The target is an OmpA family protein from Pseudomonadota, possibly a single domain of it.

Target sequence: MDLDFMADSATLEKSEVVELVAWLDKWRSEFPRLKSVTVDGLAPANAKDAKLLAKRRAEAATRAVQQLLEGTPVHTSSHLSSPSSTFKGGNYAGIDLVPFQEDLPDCSPVPTPGVKQGDPGGSRR

Starting nanobody (VHH), numbered sequentially along the chain: QVQLQESGGGLVQPGGSLRLSCAASGSISDLDFMGWYRQDPGKGRELVALIDNTGGRAYAGSVKGRFTISRDNAKNTVYLEMSSLKPEDTAVYYCNAVRYPRRREKEDFWGQGTQVTVSS

Computed backbone of the complex, before any changes:
Amino acid sequence: MDLDFMADSATLEKSEVVELVAWLDKWRSEFPRLKSVTVDGLAPANAKDAKLLAKRRAEAATRAVQQLLEGTPVHTSSHLSSPSSTFKGGNYAGIDLVPFQEDLPDCSPVPTPGVKQGDPGGSRR
Amino acid sequence: QVQLQESGGGLVQPGGSLRLSCAASGSISDLDFMGWYRQDPGKGRELVALIDNTGGRAYAGSVKGRFTISRDNAKNTVYLEMSSLKPEDTAVYYCNAVRYPRRREKEDFWGQGTQVTVSS
């Protein structure tokens, strides 16, 4: 998910927080636990104090994620937008989820024979 | 009722790039998640990447920074851009779509799989 910021602002607007909450609730249906979350704050290189702006955006997004996902490690970084990149004018923070592999849905394209789940087993009743 | 068709797999050298495509038989805006899983022989399935209907993304730690998932709602297609490919990325890649018509009722849809082989 990408959180929008107003130009030259590191304030996370209430509407973005509402969208973040809804987005995380949806992903909990698929992944009840996360191994980690990555947050990357961005600012355009030509912004006033661009490095500080990007860092503060990353920090604002990280605090919001930490409040919503207590106990989940959050890895935070910040970058300046490349001159060749125009995505959201560089005024955003990107959030990527890293789930545990063992929590993934059972997603066999065909029934998998020999799996022990649901196996009645000869050593039990 | 969603049918999924993968394309773009093949043989590539280490460090190479491929783009996988997954075309859906209907609108992907009604699907809660779409993405890619891979399976090595004799191992369980591994998540590669998922994208939701708002463009939110999740990646396996092993592919983060090398693979990018994206969607095109107009073409009802999800893409996996794979770069800096390693022999460990060799697998059958399956497209997946998920819909939750109710909170505890999951509908899974799967493609037939496409082979990706990374070998010198």

All structures and binding effects here are computed rather than measured, and they may be mistaken.

The Asp52Arg design is set against the reference, meaning the best design so far and at first the starting nanobody, and its predicted binding is inferior. In the reference, Asp52 of the binder's CDR2 lies against the target's Trp27 and hydrogen bonds to both Trp23 and Trp27, neighbors on one helix. With arginine there, the complex cannot be modelled reliably. A short carboxylate suits the NH groups of tryptophan rings, and a long, positive side chain is unlikely to replace it, especially near the target's Lys26.

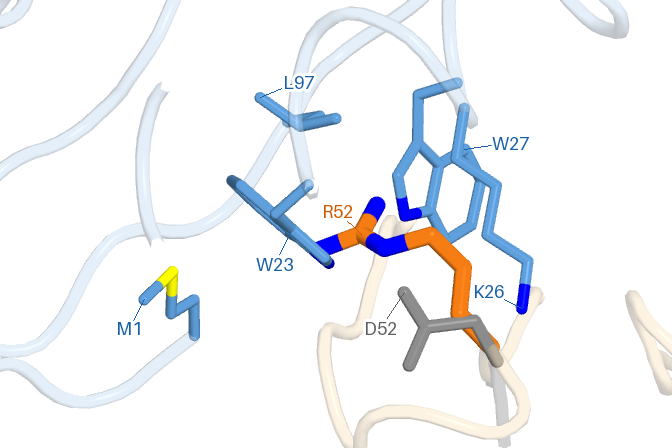
Asp52Arg laid onto the reference pose near the target's Trp23, Lys26 and Trp27, with the old side chain in gray, the new one in orange and target residues in blue. Only one of the repeated predictions is pictured each time, with dashes for its possible hydrogen bonds; some don't hold up in repeat predictions, and the text doesn't count them.

The Tyr59His mutation reduces predicted affinity for the target. The binder's Tyr59, also in CDR2, rests against the target's Asp96 and forms a backbone-to-backbone hydrogen bond with Leu97, on a strand. The histidine design has no dependable pose. Histidine could in principle make the same backbone bond, so the side chain probably matters too, although the contacts do not show how.

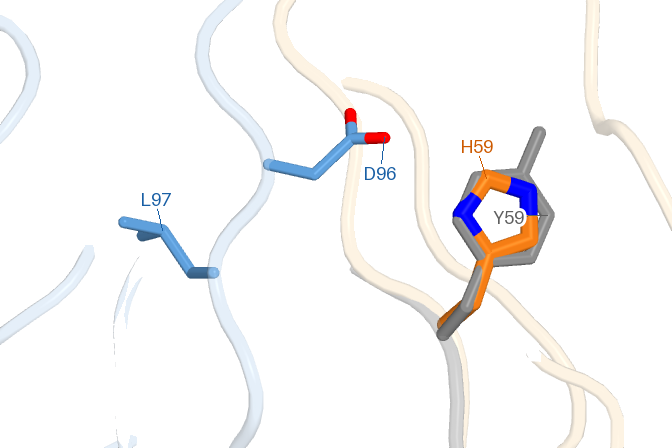
Tyr59His beside the target's Asp96 and Leu97.

Modelling Tyr100Asn together with Asp108Pro, both in CDR3, suggests better binding to the target. The binder's Tyr100 lies against the target's Ser29 and hydrogen bonds to its backbone and to Glu30, whereas asparagine only grazes Lys26. At binder position 108, an aspartate that brushes the target's Asp106 becomes a proline in contact with Cys107.

The binder also shifts. Its Asp52 gains contact and a salt bridge with the target's Lys26, and its Arg57 gains a salt bridge with Asp96, while its Asp32 loses a backbone hydrogen bond to Lys26 and its Trp110 leaves Cys107. Removing a negative charge near Asp106 may help, as may the new salt bridges, but neither mutation can be credited alone. Both are carried into the new reference.

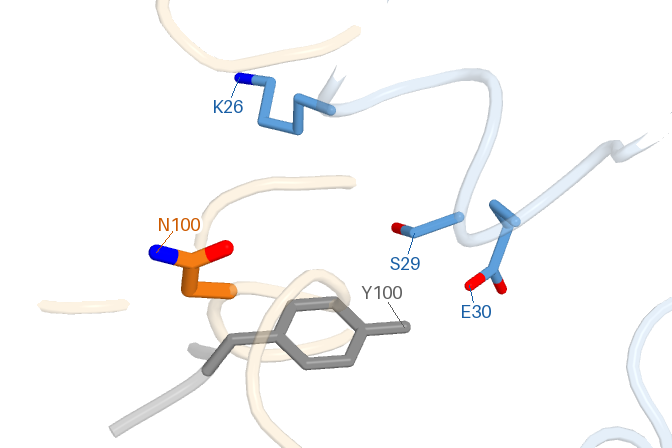
Tyr100Asn with the target's Lys26, Ser29 and Glu30.

Introduced into this reference, Thr54Tyr is a large predicted setback for binding. The binder's Thr54, in CDR2, makes only glancing contact with the target's Trp23, and the tyrosine design yields no trustworthy complex. Threonine has little direct contact to lose, so the contacts leave the result unexplained. Thr54 stays in the reference.

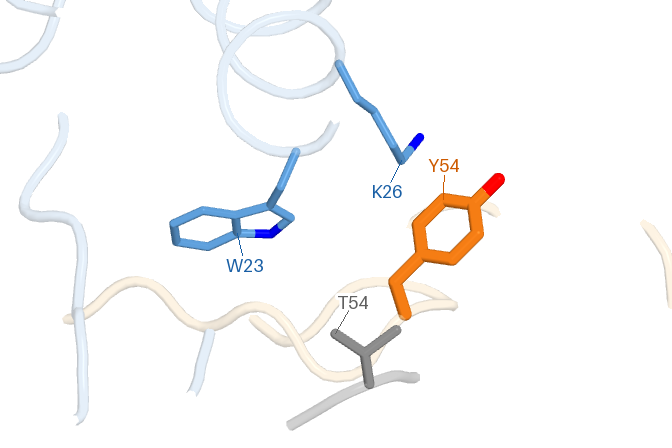
Thr54Tyr near the target's Trp23 and Lys26.

Per the model, the pairing of Phe33His and Ala58Ile probably enhances recognition of the target. In the binder's CDR1, Phe33 spans the target's Lys26, Trp27 and Glu30, and histidine keeps only the contact with Trp27. In CDR2, Ala58 meets the target's Trp27 and Leu97, and isoleucine extends that reach to Phe31 and Pro99.

These target residues form a hydrophobic patch that suits a larger, branched aliphatic side chain. As the pose adjusts, the binder's Leu47 and Leu50 give up the target's Phe31, and its Asp32 no longer lies against Lys26, though their salt bridge remains. Better filling of the patch is a plausible cause of the gain, but the share due to His33 is unknown. The reference takes both mutations.

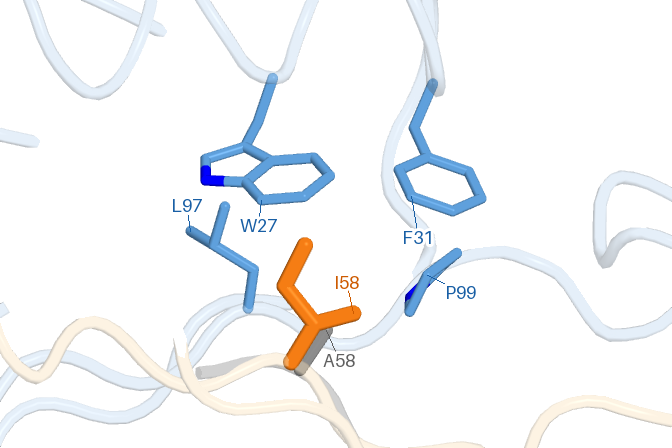
Ala58Ile among the target's Trp27, Phe31, Leu97 and Pro99.

The design with Ile58Val and Tyr59Asn is compared with the reference, and its computed binding is far inferior. No convincing pose emerges. Valine shortens the binder side chain that fills the patch around the target's Trp27 and Phe31, while asparagine removes the ring resting on Asp96. Either could loosen this stretch of CDR2, and the earlier histidine result makes position 59 a suspect, but the effects cannot be separated.

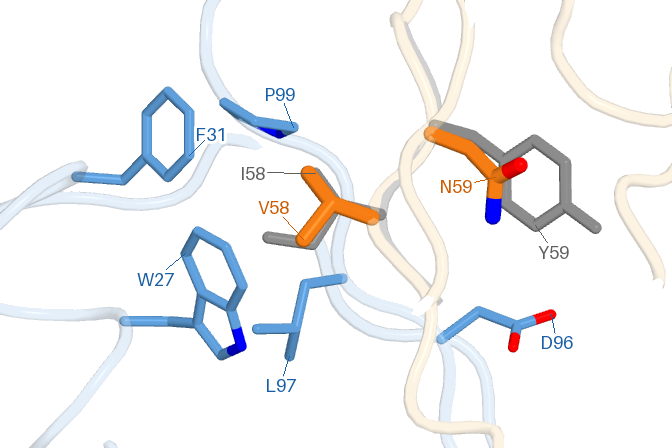
Ile58Val and Tyr59Asn laid onto the reference pose, with the target's Trp27, Phe31, Asp96, Leu97 and Pro99.

The Asp32Tyr mutation sharply reduces predicted affinity. The binder's Asp32, in CDR1, forms a salt bridge with the target's Lys26, and with tyrosine the model cannot place the binder with any assurance. A bulky, neutral ring cannot supply that charge pairing, which suggests that the acid helps to anchor CDR1 on the helix.

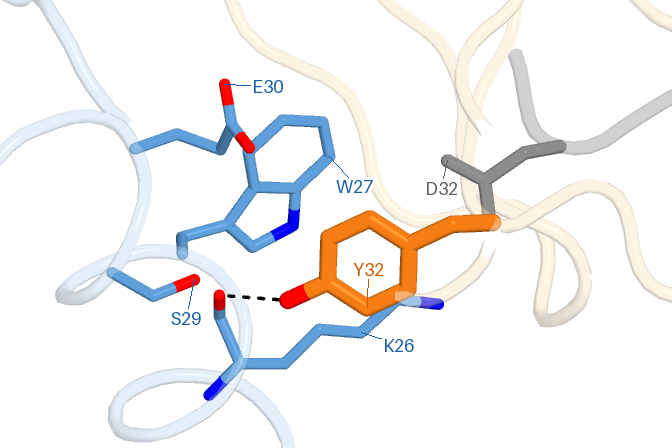
Asp32Tyr near the target's Lys26, Trp27, Ser29 and Glu30.

Modelling Thr54Tyr again, now on the reference carrying His33 and Ile58, suggests much better binding to the target. Where threonine only skims the target's Trp23, tyrosine lies across Ala22, Trp23 and Lys26. A broad ring suits this surface of a methyl group, an indole and the aliphatic stem of a lysine. Alongside it, the binder's Asp52 regains close contact with Lys26, and its Asn53 regains a hydrogen bond to the same residue.

This mutation is a large predicted setback earlier, and the backgrounds differ only by Phe33His and Ala58Ile. The pose shift that comes with that pair may be what lets the ring fit. A mutation rejected in one pose can therefore deserve another try once the pose changes. Tyr54 joins the reference.

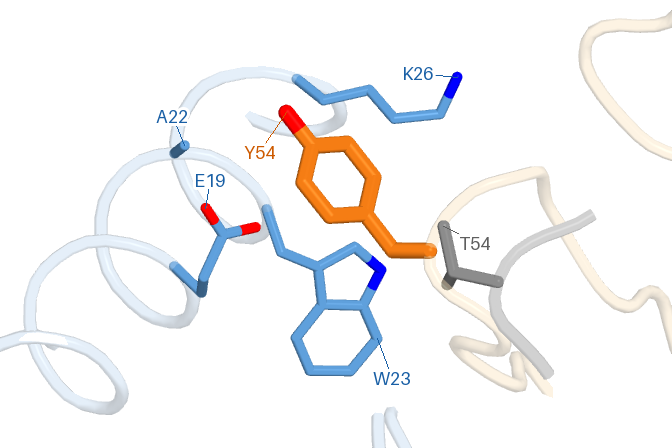
Thr54Tyr with the target's Glu19, Ala22, Trp23 and Lys26.

Introduced together, Tyr54Arg and Tyr59Phe are a major setback for predicted binding. Arginine at binder position 54 forms a salt bridge with the target's Glu19 but abandons the surface of Ala22, Trp23 and Lys26. Phenylalanine at 59 keeps both the Asp96 contact and the backbone bond to Leu97.

Elsewhere, the binder's Asp52 trades close contact with Lys26 for a salt bridge, its Asn53 loses the hydrogen bond to Lys26, and its Pro108 reaches the target's Gln117. The contacts point mainly to position 54, where an ion pair seems a poor substitute for the ring, though a cost from removing the hydroxyl of Tyr59 cannot be excluded.

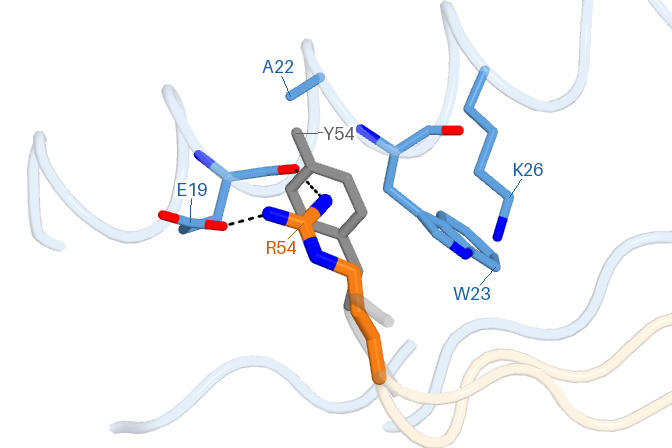
Tyr54Arg with the target's Glu19, Ala22, Trp23 and Lys26.

According to the model, Asp52Gln with Gly55Ala probably impairs recognition of the target severely. The design has no reliable pose. Glutamine is longer than the binder's Asp52 and lacks its charge, which may disrupt the hydrogen bonds to the target's Trp23 and Trp27. The binder's Gly55 only brushes the target's Met1 and Asp2, but an added methyl group could crowd them or strain the CDR2 turn. Either mutation could be responsible.

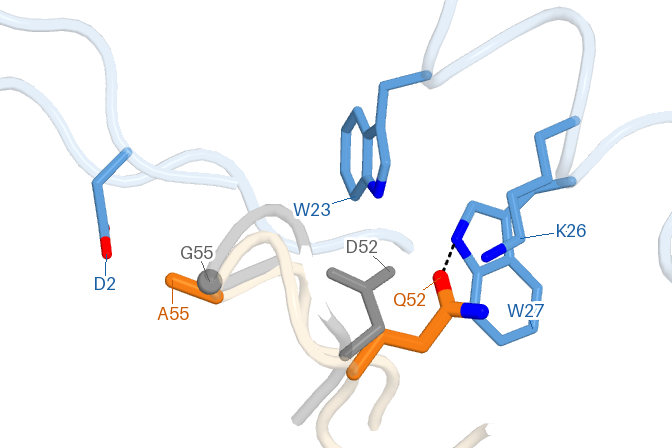
Asp52Gln and Gly55Ala near the target's Asp2, Trp23, Lys26 and Trp27.

The design with Arg57Lys and Pro108Lys is set against the reference, and its predicted binding is weaker. The binder's Arg57 forms salt bridges with the target's Asp2 and Asp96, lies against Asp96, and bonds backbone to backbone with Leu97. Lysine keeps the Asp2 bridge and the backbone bond but lets go of Asp96, and a salt bridge gained between the binder's Asp52 and the target's Lys26 does not make up the difference.

Neither proline nor lysine at binder position 108 holds a steady target contact in this pose. The likelier cause is thus at 57, where the broad guanidinium group of arginine can serve both acids at once.

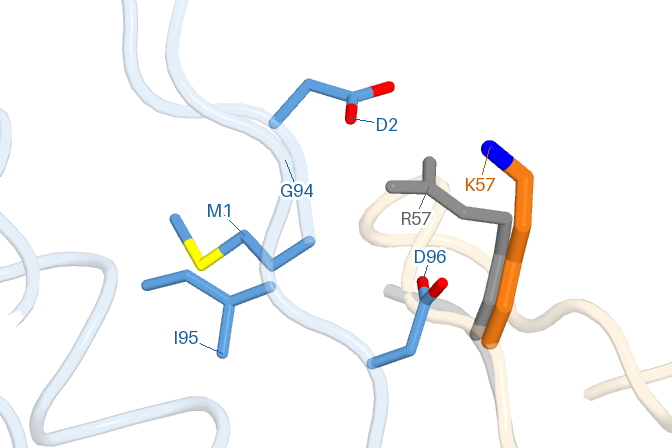
Arg57Lys with the target's Met1, Asp2, Gly94, Ile95 and Asp96.

The Asp52Pro mutation greatly reduces the expected affinity for the target, and the binder finds no well-defined position. Proline has no side-chain acceptor for the target's Trp23 and Trp27, and it constrains the CDR2 backbone. As a lone mutation, it reinforces the arginine result: the hydrogen bonding of the binder's Asp52 appears central to this interface.

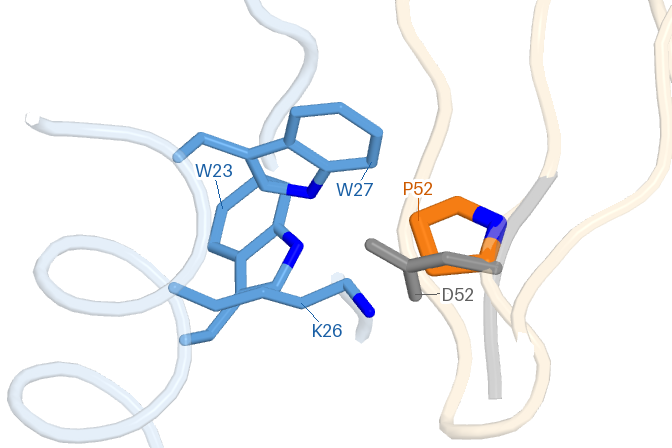
Asp52Pro laid onto the reference pose beside the target's Trp23, Lys26 and Trp27.

Modelling Asp52Glu with Ile58Leu suggests much poorer binding to the target. Both mutations are conservative, yet no credible complex results. Glutamate keeps the charge but carries it farther out, perhaps overshooting the target's Trp23 and Trp27. Leucine keeps the volume but branches differently against the patch of Trp27, Phe31, Leu97 and Pro99. At least one of these binder positions seems to need an exact shape as well as suitable chemistry.

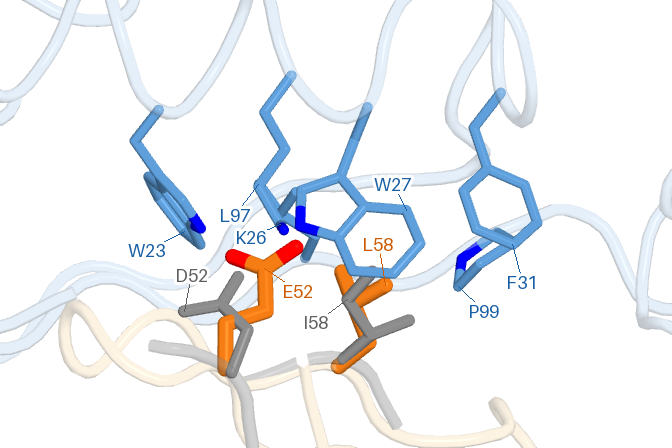
Ile58Leu and Asp52Glu laid onto the reference pose, with the target's Trp23, Lys26, Trp27, Phe31, Leu97 and Pro99.

Introduced into the reference, Leu50Phe and Tyr54Asn are together a large predicted setback for binding. Phenylalanine at binder position 50, in CDR2, keeps the leucine's contact with the target's Trp27 and adds Phe31. Asparagine at 54 withdraws from Ala22 and Lys26 and only grazes Trp23.

The pose moves, the binder's Asn53 loses its hydrogen bond to Lys26, and its Asp52 again exchanges close contact with that lysine for a salt bridge. This echoes the Arg54 design and implicates loss of the ring, although the bulkier Phe50 may also displace the binder.

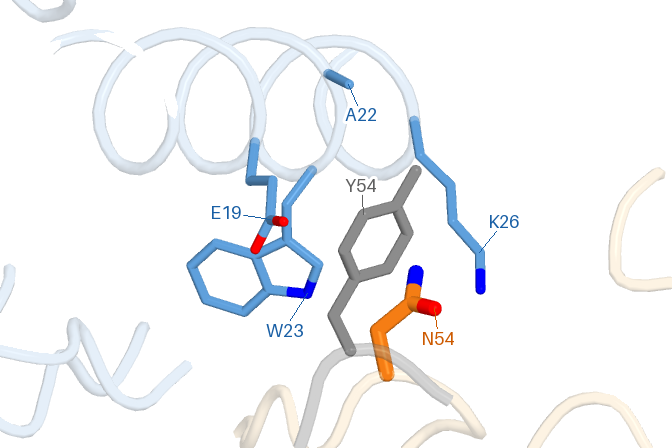
Tyr54Asn with the target's Glu19, Ala22, Trp23 and Lys26.

Per the model, Tyr59Trp with Pro108Leu probably impairs recognition of the target by a wide margin. Locally little changes: the binder's Trp59 keeps the contact with the target's Asp96 and the backbone bond to Leu97, and its Leu108 just reaches Gln117.

The binder as a whole shifts, however. Its Tyr54 slips off the target's Ala22 and Lys26, and its Asn53 loses the hydrogen bond to Lys26. In return come a backbone hydrogen bond from the binder's Leu47 to Gln101 and a salt bridge from its Asp52 to Lys26. The larger ring at 59 may lever CDR2 away from the helix, though a part for Leu108 is not ruled out.

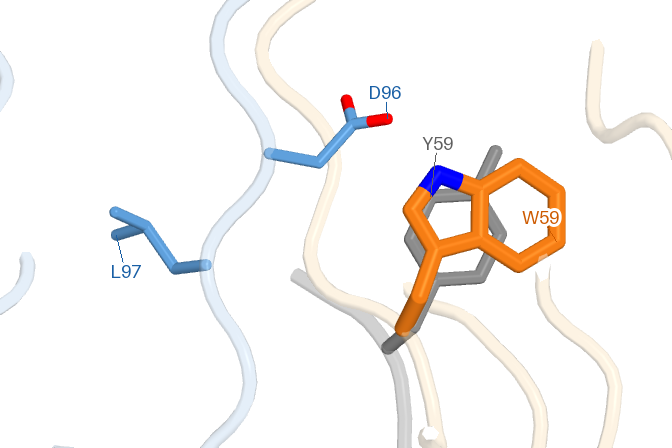
Tyr59Trp beside the target's Asp96 and Leu97.

The best design overall carries Phe33His, Thr54Tyr, Ala58Ile, Tyr100Asn and Asp108Pro. It is predicted to bind far better than the starting nanobody, and its interface is modelled with confidence.

Final sequence: QVQLQESGGGLVQPGGSLRLSCAASGSISDLDHMGWYRQDPGKGRELVALIDNYGGRIYAGSVKGRFTISRDNAKNTVYLEMSSLKPEDTAVYYCNAVRNPRRREKEPFWGQGTQVTVSS

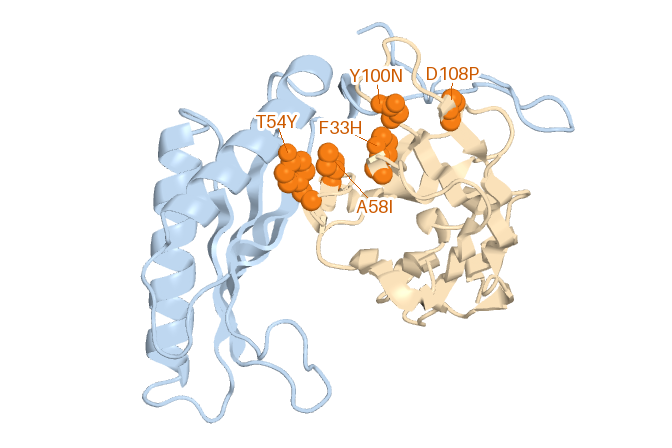
The whole final complex, with the target in pale blue, the binder in pale orange and the side chains that differ from the start as orange spheres.

The predictions favor a binder whose CDR2 grips both the target helix bearing Trp23, Lys26 and Trp27 and the strand bearing Asp96 and Leu97. On the helix, they favor a short acid at binder position 52 for the tryptophans, with Asp32 and Asn53 engaging Lys26. They also favor tyrosine at 54 across Ala22, Trp23 and Lys26, though only in the background with His33 and Ile58.

Toward the strand, the preferred binder residues are arginine at 57 for Asp2 and Asp96, isoleucine at 58 for the hydrophobic patch, and tyrosine at 59, with the backbones of 57 and 59 bonded to Leu97. The evidence for Arg57 and Ile58 comes from paired mutations. Supporting contacts, never varied here, include the binder's Lys64 with the target's Asp96, its Lys106 with Glu30, and framework residues along the target loop from Leu104 to Cys107.

The predictions argue against replacing the binder's Asp32, Asp52 or Tyr59, against giving up the ring at 54 once it is seated, and against assuming that conservative swaps in CDR2 are safe. In these models, an extra salt bridge does not compensate for losing the close fit against the helix.